Notebook: minibinder variants against an FMN-binding protein

The target is an FMN-binding protein from Anaeromyxobacter, possibly one domain of it.

Target sequence: MARALLMGLATAAALAAGGAAAGEAGPAPAKDEAVVRSAFPGTERVEVRDVLLTDPMVERIERLARARVKERLVTFYTARRGGQVLGYAVIHSHVVRTKRETLLLAFEPDGRIRKVTVLAFLEPQEYRPPERWLRQLEGKGPADRLAVGDDLAPITGATLSARGIAEESRWLLQALRETAGARP

Starting binder, 68 residues: MDDELIEEIIKFIRKVRKKFGPIESFDNPEFAELVQELNKAIQKKDDKKVKKTLKELKKLYKKLKKKK

Modelled complex:
């Protein structure tokens, strides 16, 4: 009785708080749209929504991704052509060593990684993973390790950057699954 | 954190990205540091720190908006 009521209250509170729909879905600003269009040829419009991850969501994401969730407010973009979802995207910044980089993570409608692009890189260029390395992420999904030294090759001189991108990709992939309804 | 504070944060972050774009929004080091502090406060559920940091971010945003 008490346990079921607590779970019910927690679930209702999360829904009532609007975590999954905290921001109204709507047209992406023009600058956001331009970035997302670069990953989805044929896009007619880009929608944006903001999601606040709940405690249960974070717990599942961290377990499945083997990575820490570093922020609870995540912004998802949806690229559309007519009624068709072409895919989803996240524009994500994180610290590499001491400086930030900004990634475009593009996902297929089923949630597999379509492409990861470095949009901005503030560390010295020698630490920037080459395009060839980034292509290893393409096609990866929730069953993949997404780990340097496992299913992703290391990069001499840029291993910290590679590991950072892998880690961020792992938890953002799982966050998409928790919130956008993307299915394998 | 209550629904009103969540909505305030989302509204502000959307305003910043609309003004500066999703790449350039965090180019300013002081602004990026405050965003990081905001994220940490949210993670810790420290509502006092969330409100304080958001106020500092809004103040800095107004200064950056004038320069750009």
């Amino acid at each position: 009785m008490a346990r079921a009521l607590l779970m019910g209250l927690a679930t209702a509170a999360a829904l009532a708080a609007g975590g999954a729909a905290a921001g109204e879905a709507g047209p992406a600003p023009a600058k956001d749209e331009a970035v997302v269009r670069s990953a989805f040829p044929g896009t007619e419009r880009v929608e944006v929504r903001d999601v606040l991850l709940t405690d249960p969501m974070v717990e599942r994401i961290e377990r499945l991704a083997r990575a820490r969730v570093k922020e609870r407010l995540v912004t998802f973009y949806t690229a559309r052509r007519g009624g068709q979802v072409l895919g989803y995207a996240v524009i994500h910044s994180h610290v590499v060593r001491t400086k930030r980089e900004t990634l475009l993570l593009a996902f297929e409608p089923d949630g597999r990684i379509r492409k990861v692009t470095v949009l901005a890189f503030l560390e010295p260029q020698e630490y920037r993973p080459p395009e060839r390395w980034l292509r290893q992420l393409e096609g990866k999904g929730p069953a993949d390790r997404l780990a340097v030294g496992d299913d992703l090759a290391p990069i001499t001189g840029a291993t910290l950057s590679a590991r950072g991108i892998a880690e961020e990709s792992r938890w953002l992939l799982q966050a998409l699954r928790e919130t956008a309804g993307a299915r394998p | 954190m209550d629904d009103e504070l969540i909505e305030e944060i989302i509204k502000f972050i959307r305003k910043v990205r609309k003004k500066f774009g999703p790449i350039e929004s965090f180019d300013n080091p002081e602004f990026a540091e405050l965003v990081q502090e905001l994220n940490k406060a949210i993670q810790k559920k420290d509502d006092k720190k969330v409100k304080k940091t958001l106020k500092e971010l809004k103040k800095l945003y107004k200064k950056l908006k004038k320069k750009k």

Every structure and every binding outcome below comes from a structure prediction model, not from a measurement.

1. The first candidate carries three mutations, D3I, R17N and N39Q, on the starting design, which is the first incumbent. It ranks far worse, and the incumbent stays. In the incumbent, binder Arg17 on helix 1 forms a salt bridge with target Asp50 and a hydrogen bond to Thr75, Asn39 on helix 3 packs against Glu71, and Asp3 has no lasting contact. The model finds no trustworthy placement for the candidate, so its new contacts cannot be read. Asn17 has no charge to offer Asp50, which may contribute, but the three mutations are not separated.

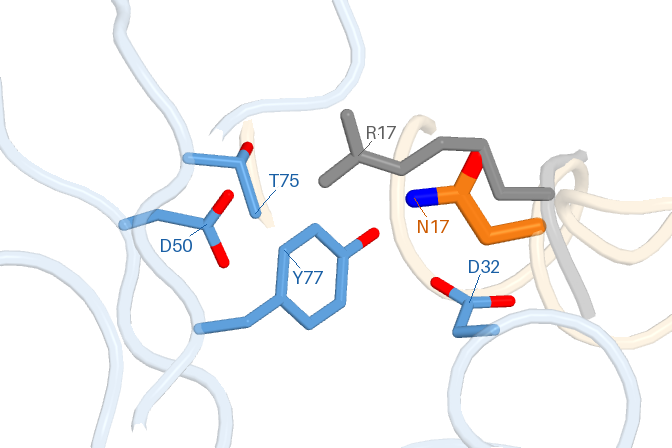
R17N laid onto the earlier design's pose, with the old side chain in gray, the new one in orange and target residues Asp32, Asp50, Thr75 and Tyr77 in blue. Dashes in these pictures mark polar contacts in a single prediction; only those that persist from model to model count as bonds in the text.

2. R14V, on helix 1, makes the candidate less likely to bind, by the model, and the incumbent is kept. Arg14 forms a salt bridge with target Asp50, hydrogen-bonds to the backbone of Glu24 and packs on Gly23. Val14 only grazes Asp50. The pose also shifts: binder Ile13 gains Leu73, while Ile23 loses Leu119. The likely reason is that valine, short and uncharged, cannot replace arginine's salt bridge.

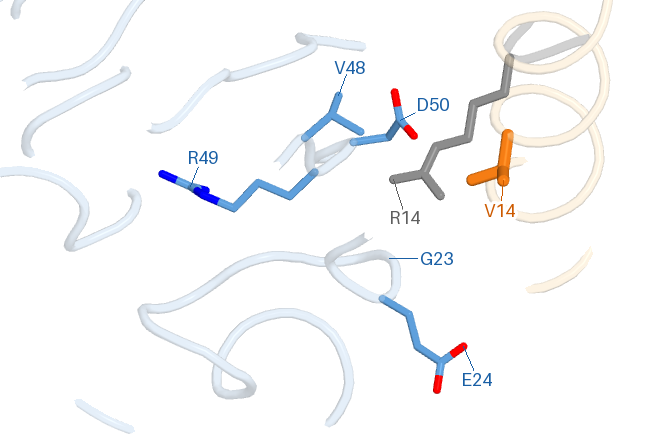
R14V, with target residues Gly23, Glu24, Val48, Arg49 and Asp50.

3. R14M, R17E and F26N go in together, and the candidate ranks far worse; the incumbent stands. Arg14 and Arg17 both pair with target Asp50 in the incumbent, while Phe26 on helix 2 has only a light touch on Ser93. No reliable pose emerges for the candidate. Glu17 would bring negative charge towards an aspartate, a plausible source of repulsion, though the share of each mutation is unknown.

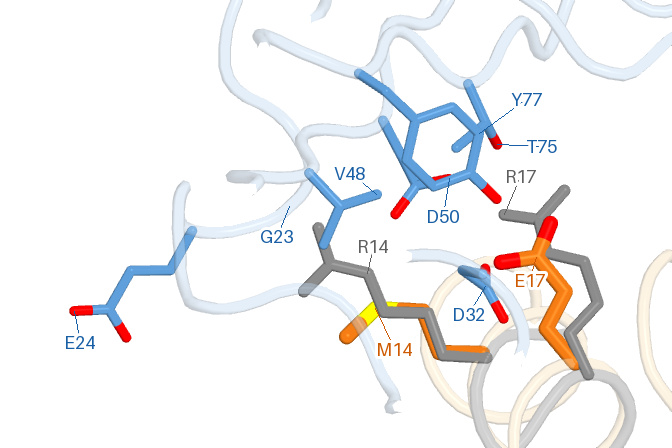
R17E and R14M laid onto the earlier design's pose, with target residues Gly23, Glu24, Asp32, Val48, Asp50, Thr75 and Tyr77.

4. With E7L, R17M and Q43E, the candidate again ranks far worse than the incumbent, which is retained. Glu7 has no lasting target contact. Arg17 holds Asp50 and Thr75, and Gln43 on helix 3 hydrogen-bonds to target Arg72 and to the backbone of Val69. The model cannot place this candidate with confidence. Met17 is uncharged, so it could not keep the salt bridge; whether that decides the result cannot be told from a triple change.

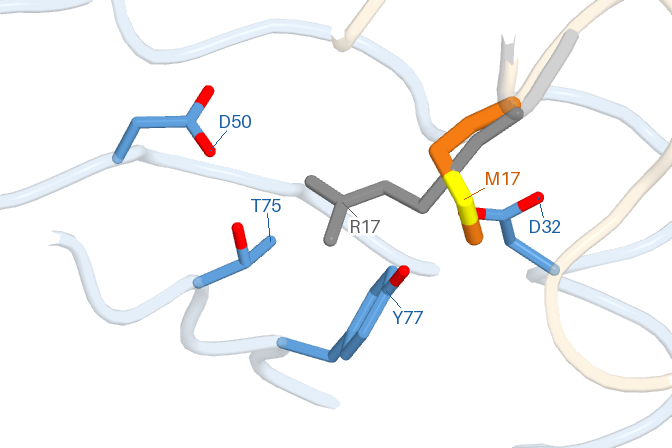
R17M laid onto the earlier design's pose, with target residues Asp32, Asp50, Thr75 and Tyr77.

5. F26V, alone on helix 2, leaves the ranking about the same, and the incumbent is not replaced. Phe26 touches target Ser93 only lightly, and Val26 has no lasting contact at all. Elsewhere, binder Arg17 trades Thr75 for Pro29 and Asp32, and Ile10 loses Gly23. The side chain contributed little here, so trimming it probably costs little.

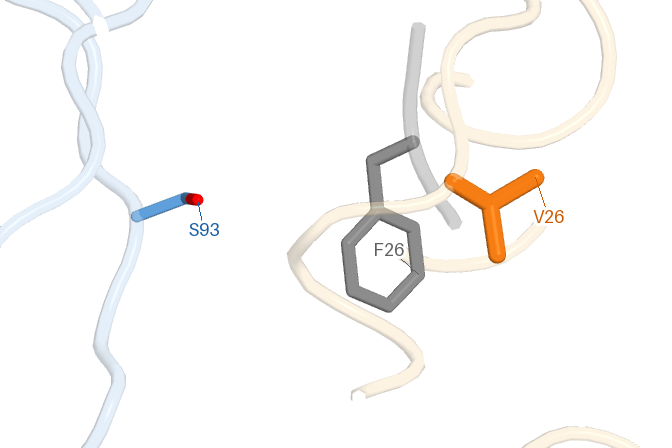
F26V, with target residue Ser93.

6. I10R, on helix 1, ranks far worse, by the model, and the incumbent remains. Ile10 packs on target Ala22, Gly23 and Asp50. Arg10 merely brushes those residues and Leu52, the pose shifts, and on helix 3 Ile42 loses its packing on Arg72. A probable reason is that a long, charged side chain suits this largely nonpolar patch poorly, even with Asp50 nearby.

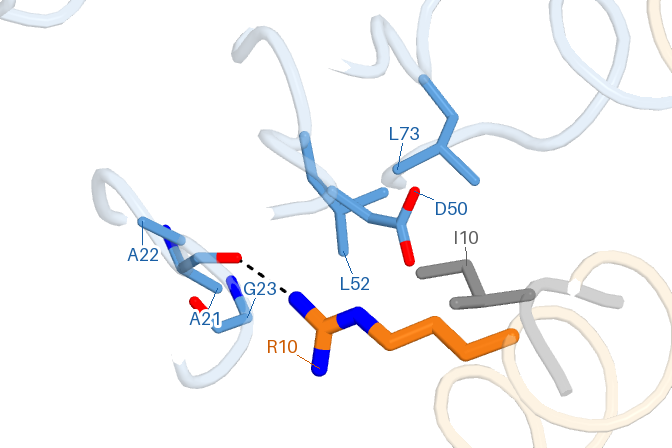
I10R, with target residues Ala21, Ala22, Gly23, Asp50, Leu52 and Leu73.

7. E24A, at helix 2, gives a candidate level with the incumbent, which is kept. Glu24 of the binder lies close to target Lys31 but hardly engages it, and Ala24 has no lasting contact. The pose moves somewhat, and binder Lys19 gains a backbone hydrogen bond to Lys31. So weak a contact appears to be dispensable.

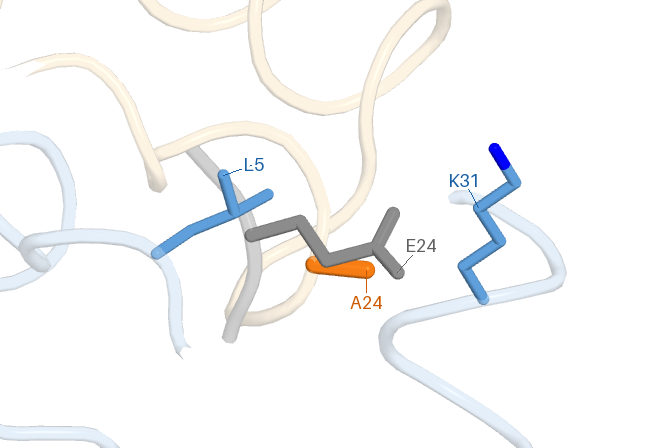
E24A, with target residues Leu5 and Lys31.

8. N39M, on helix 3, ranks worse, and the incumbent holds its place. Asn39 packs on target Glu71; Met39 makes no lasting contact with the target. Glu71 is charged, so a polar partner is probably more at home beside it than methionine's greasy chain.

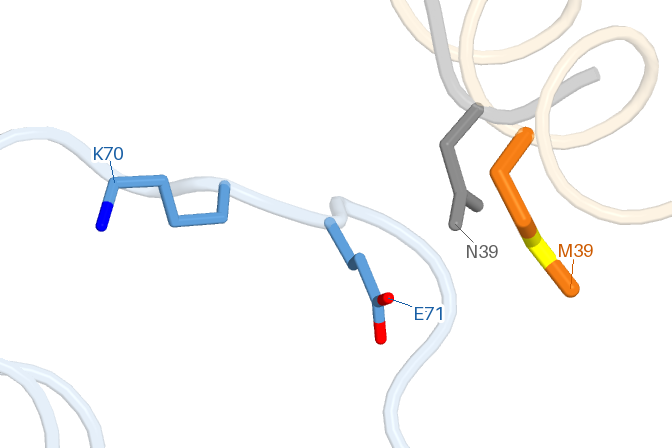
N39M, with target residues Lys70 and Glu71.

9. Q36W, also on helix 3, is less likely to bind, by the model, so the incumbent is unchanged. Gln36 has a slight contact with target Val95, and Trp36 loses even that. The pose shifts: Ile23 gains Thr102, but Gln43 drops its hydrogen bond to the backbone of Val69. Tryptophan's bulk may simply not fit here.

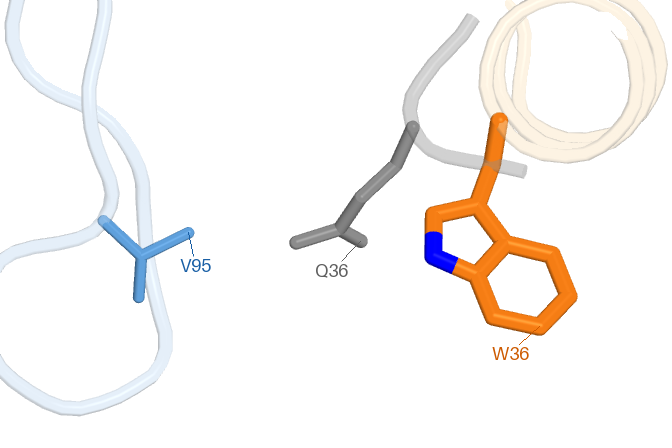
Q36W, with target residue Val95.

10. I10D returns to helix 1 and ranks far worse; the incumbent stays. Ile10's packing on Ala22, Gly23 and Asp50 is the contact at stake, and the model offers no dependable pose for the aspartate version. The new side chain is small and negative, and repulsion from target Asp50 is a reasonable inference.

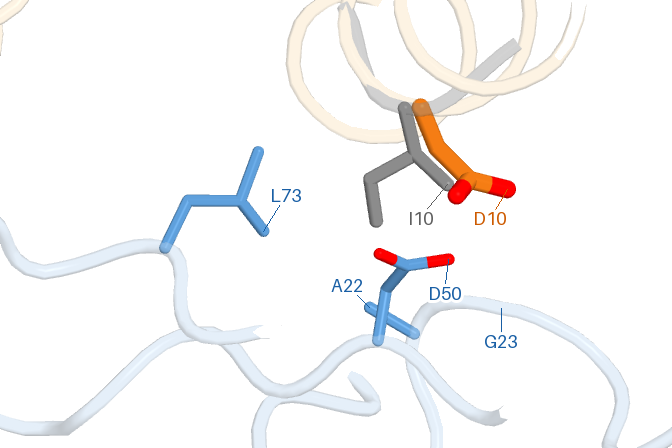
I10D laid onto the earlier design's pose, with target residues Ala22, Gly23, Asp50 and Leu73.

11. I10F, at the same position, ranks better and becomes the new incumbent. Phe10 keeps Ala22, Gly23 and Asp50 and adds Ala21 and Val51. Nearby, Ile9 and Ile13 now pack on Leu73 and Arg17 packs on Pro29, although Arg14 loses its salt bridge with Asp50 and Arg17 its packing on Thr75. The larger nonpolar side chain likely covers more of the patch, which would outweigh those losses.

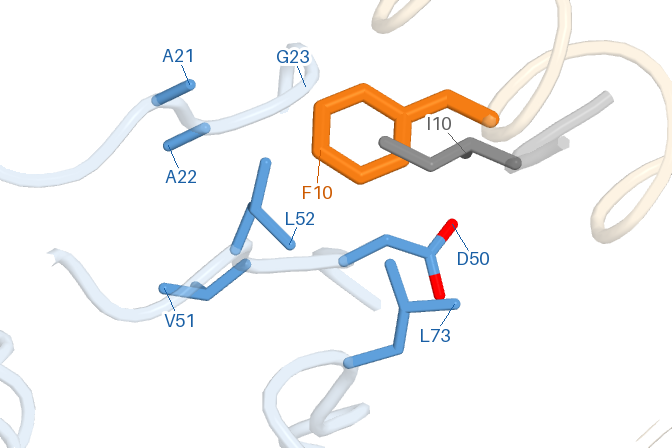
I10F, with target residues Ala21, Ala22, Gly23, Asp50, Val51, Leu52 and Leu73.

12. K18N, near the end of helix 1, ranks worse than the Phe10 incumbent, which is kept. Lys18 lies lightly against target Pro29, and Asn18 actually packs on it more firmly. Arg14 also regains its salt bridge with Asp50. Against that, Arg17 loses Pro29 and Val48, and Gln43 loses the backbone of Val69. The local contact does not explain the drop; the shifted pose may.

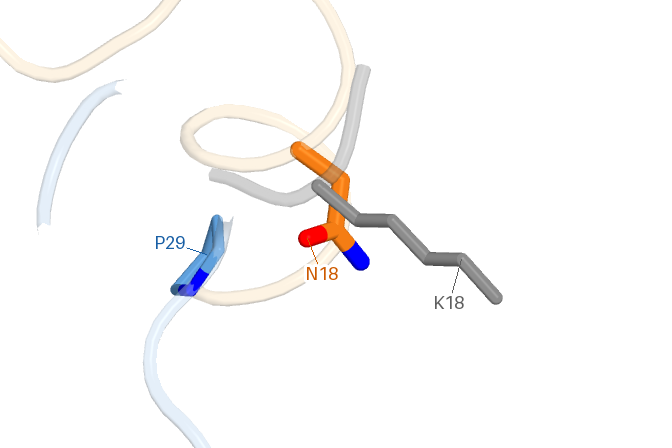
K18N, with target residue Pro29.

13. I13N, P22Q and D27S enter together, and the candidate ranks better, making it the new incumbent. On helix 1, Ile13 packed on target Leu73; Asn13 instead hydrogen-bonds to Asp50 and packs on it. On helix 2, Pro22 packed on Lys31, Asp32 and Ile91; Gln22 keeps Ile91 and gains a backbone hydrogen bond to Asp32, which proline cannot donate. Ser27 lightly touches Ala120 and Leu122, where Asp27 had no lasting contact. Arg17 gives up Asp32, while Ala32 and Gln36 both gain Arg100. The added polar contacts may help, but no single mutation can claim the gain.

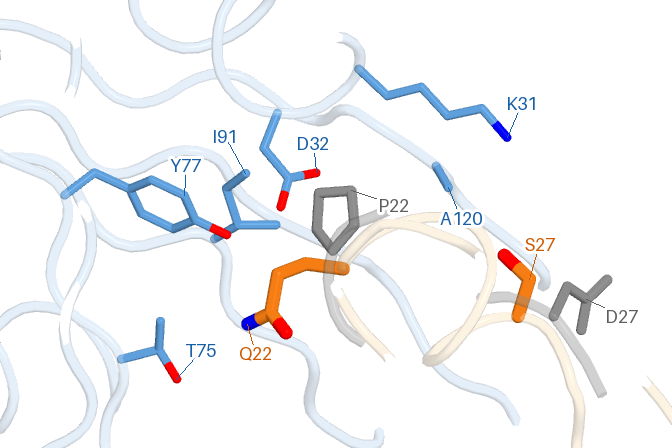
P22Q and D27S, with target residues Lys31, Asp32, Thr75, Tyr77, Ile91 and Ala120.

14. F10Q, K18E and F20L, all on helix 1, produce a candidate that ranks far worse, so the incumbent stays. Phe10 packs across Ala21, Ala22, Gly23, Asp50, Val51, Leu52 and Leu73; Gln10 only skims Ala21, Leu52 and Leu73. Glu18 still lies lightly by Pro29, and Leu20 loses Phe20's faint contact with Lys31. Asn13 also loses its packing on Asp50. Replacing a large nonpolar side chain with a polar one is a likely factor, but the mutations were not tested apart.

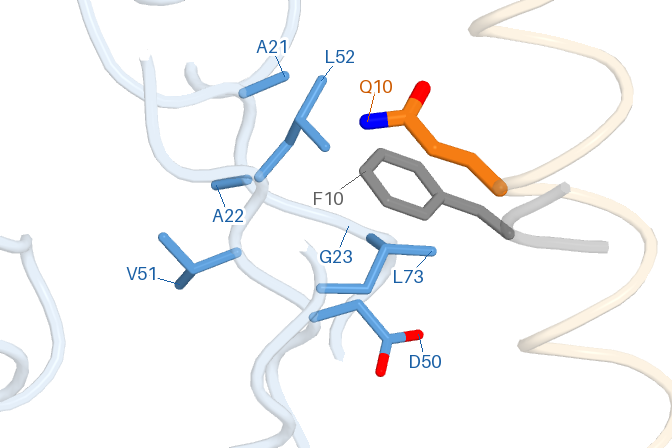
F10Q, with target residues Ala21, Ala22, Gly23, Asp50, Val51, Leu52 and Leu73.

15. E24K, on helix 2, ranks about the same, and the incumbent is retained. In this incumbent Glu24 forms a salt bridge with target Lys31, and Lys24, carrying the same charge as Lys31, makes no lasting contact. Losing the pair without a visible penalty suggests that it adds little to predicted binding.

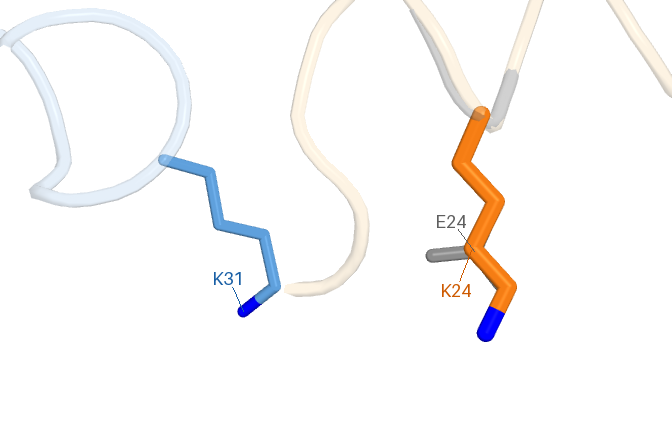
E24K, with target residue Lys31.

16. F26V is tried again, now on the newer incumbent, and this time the candidate ranks better and takes over as incumbent. Phe26 packs on target His92 and Ser93. Val26 keeps Ser93 and adds a backbone hydrogen bond to it, and neighboring Ser27 gains a hydrogen bond to Thr102. Glu24's salt bridge, Gln36's bond to Arg100 and Gln43's bond to the Val69 backbone are lost. The smaller side chain may allow a closer approach; the same mutation was neutral in the original background, so its benefit seems to depend on the surroundings.

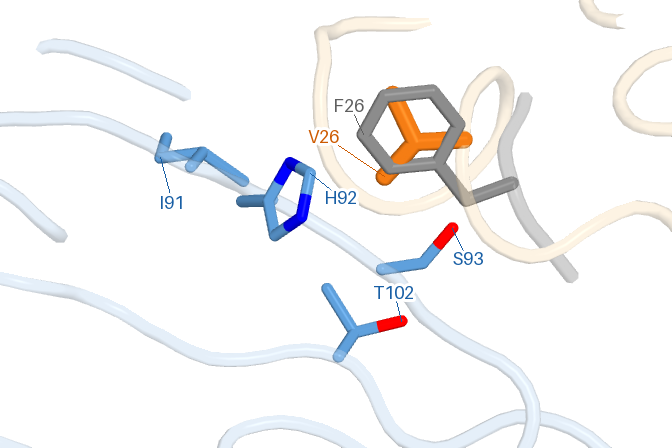
F26V, with target residues Ile91, His92, Ser93 and Thr102.

17. V35L, on helix 3, makes no real difference to the ranking, and the incumbent stays. Neither Val35 nor Leu35 of the binder has a lasting contact with the target. A small change between two nonpolar residues away from the interface would be expected to matter little.

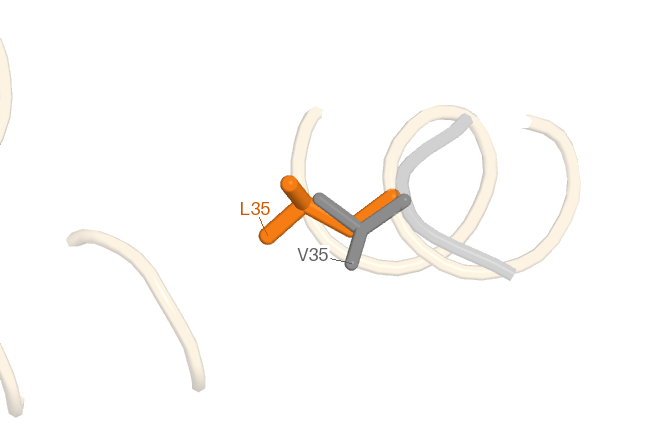
V35L, with no target residue close enough to be drawn.

18. M1Q, R17K and A32E together give a candidate that ranks far worse; the incumbent is not displaced. Met1 only grazed target Leu52, and Gln1 has no lasting contact. Lys17 keeps the Asp50 salt bridge and Thr75 but loses Arg17's packing on Pro29 and Val48. Glu32 keeps Ala32's packing on Arg100 and adds a salt bridge. Ile23 loses Leu119. The lost packing may matter, but these contacts do not account for so large a fall, nor show which mutation drives it.

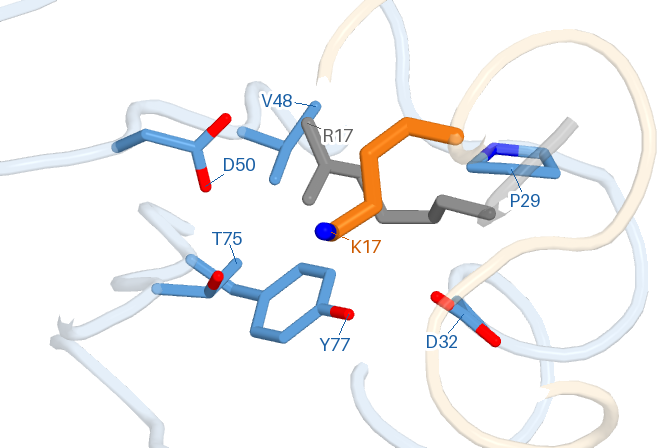
R17K, with target residues Pro29, Asp32, Val48, Asp50, Thr75 and Tyr77.

The best design is therefore the candidate from trial 16, carrying I10F, I13N, P22Q, F26V and D27S. It ranks far better than the start, and its predicted interface is confident.

Final binder: MDDELIEEIFKFNRKVRKKFGQIESVSNPEFAELVQELNKAIQKKDDKKVKKTLKELKKLYKKLKKKK

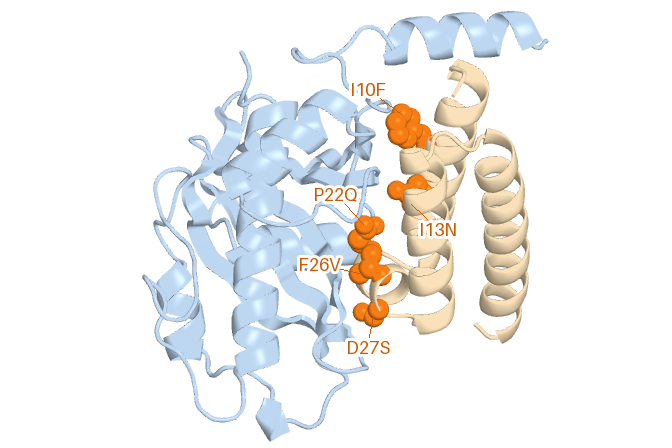
The whole final complex, target in pale blue and binder in pale orange, with the side chains that differ from the start as orange spheres.

What this target wants from a binder, as far as the predictions show, begins with helix 1. Position 10 favors a large, aromatic, nonpolar side chain against Ala21, Ala22, Gly23, Val51, Leu52 and Leu73. Phenylalanine outranks isoleucine; arginine and aspartate alone rank far worse, as does glutamine in company.

Target Asp50 favors positive or hydrogen-bonding partners. Arginine is the better choice at position 14, where valine alone ranks worse. At position 17, every replacement of arginine (Asn, Glu, Met, Lys) sits in a candidate that ranks far worse, always with other mutations, so keeping arginine is prudent rather than proven. Asn13 bonds to Asp50 and Thr75 in the final design, though its own effect was never isolated.

On helix 2, Gln22 and Ser27 belong to an improved combination, with backbone or side-chain hydrogen bonds to Asp32 and Thr102. Val26 suits the edge at Ser93 in that setting, while position 24 tolerates alanine or lysine. Ile23 supplies nonpolar packing on target Val35, Ile91 and Leu119.

On helix 3, the predictions favor asparagine at 39, beside Glu71, over methionine, and glutamine at 36 over tryptophan. Ile42 and Gln43 meet Arg72, and Lys45, just beyond the helix, pairs with Asp55. Things to avoid are charge or polarity at position 10, loss of the arginine at 14, and bulk at 36. One blemish remains: binder Lys68 lies close to target Lys31, a pairing of like charges that no trial addressed.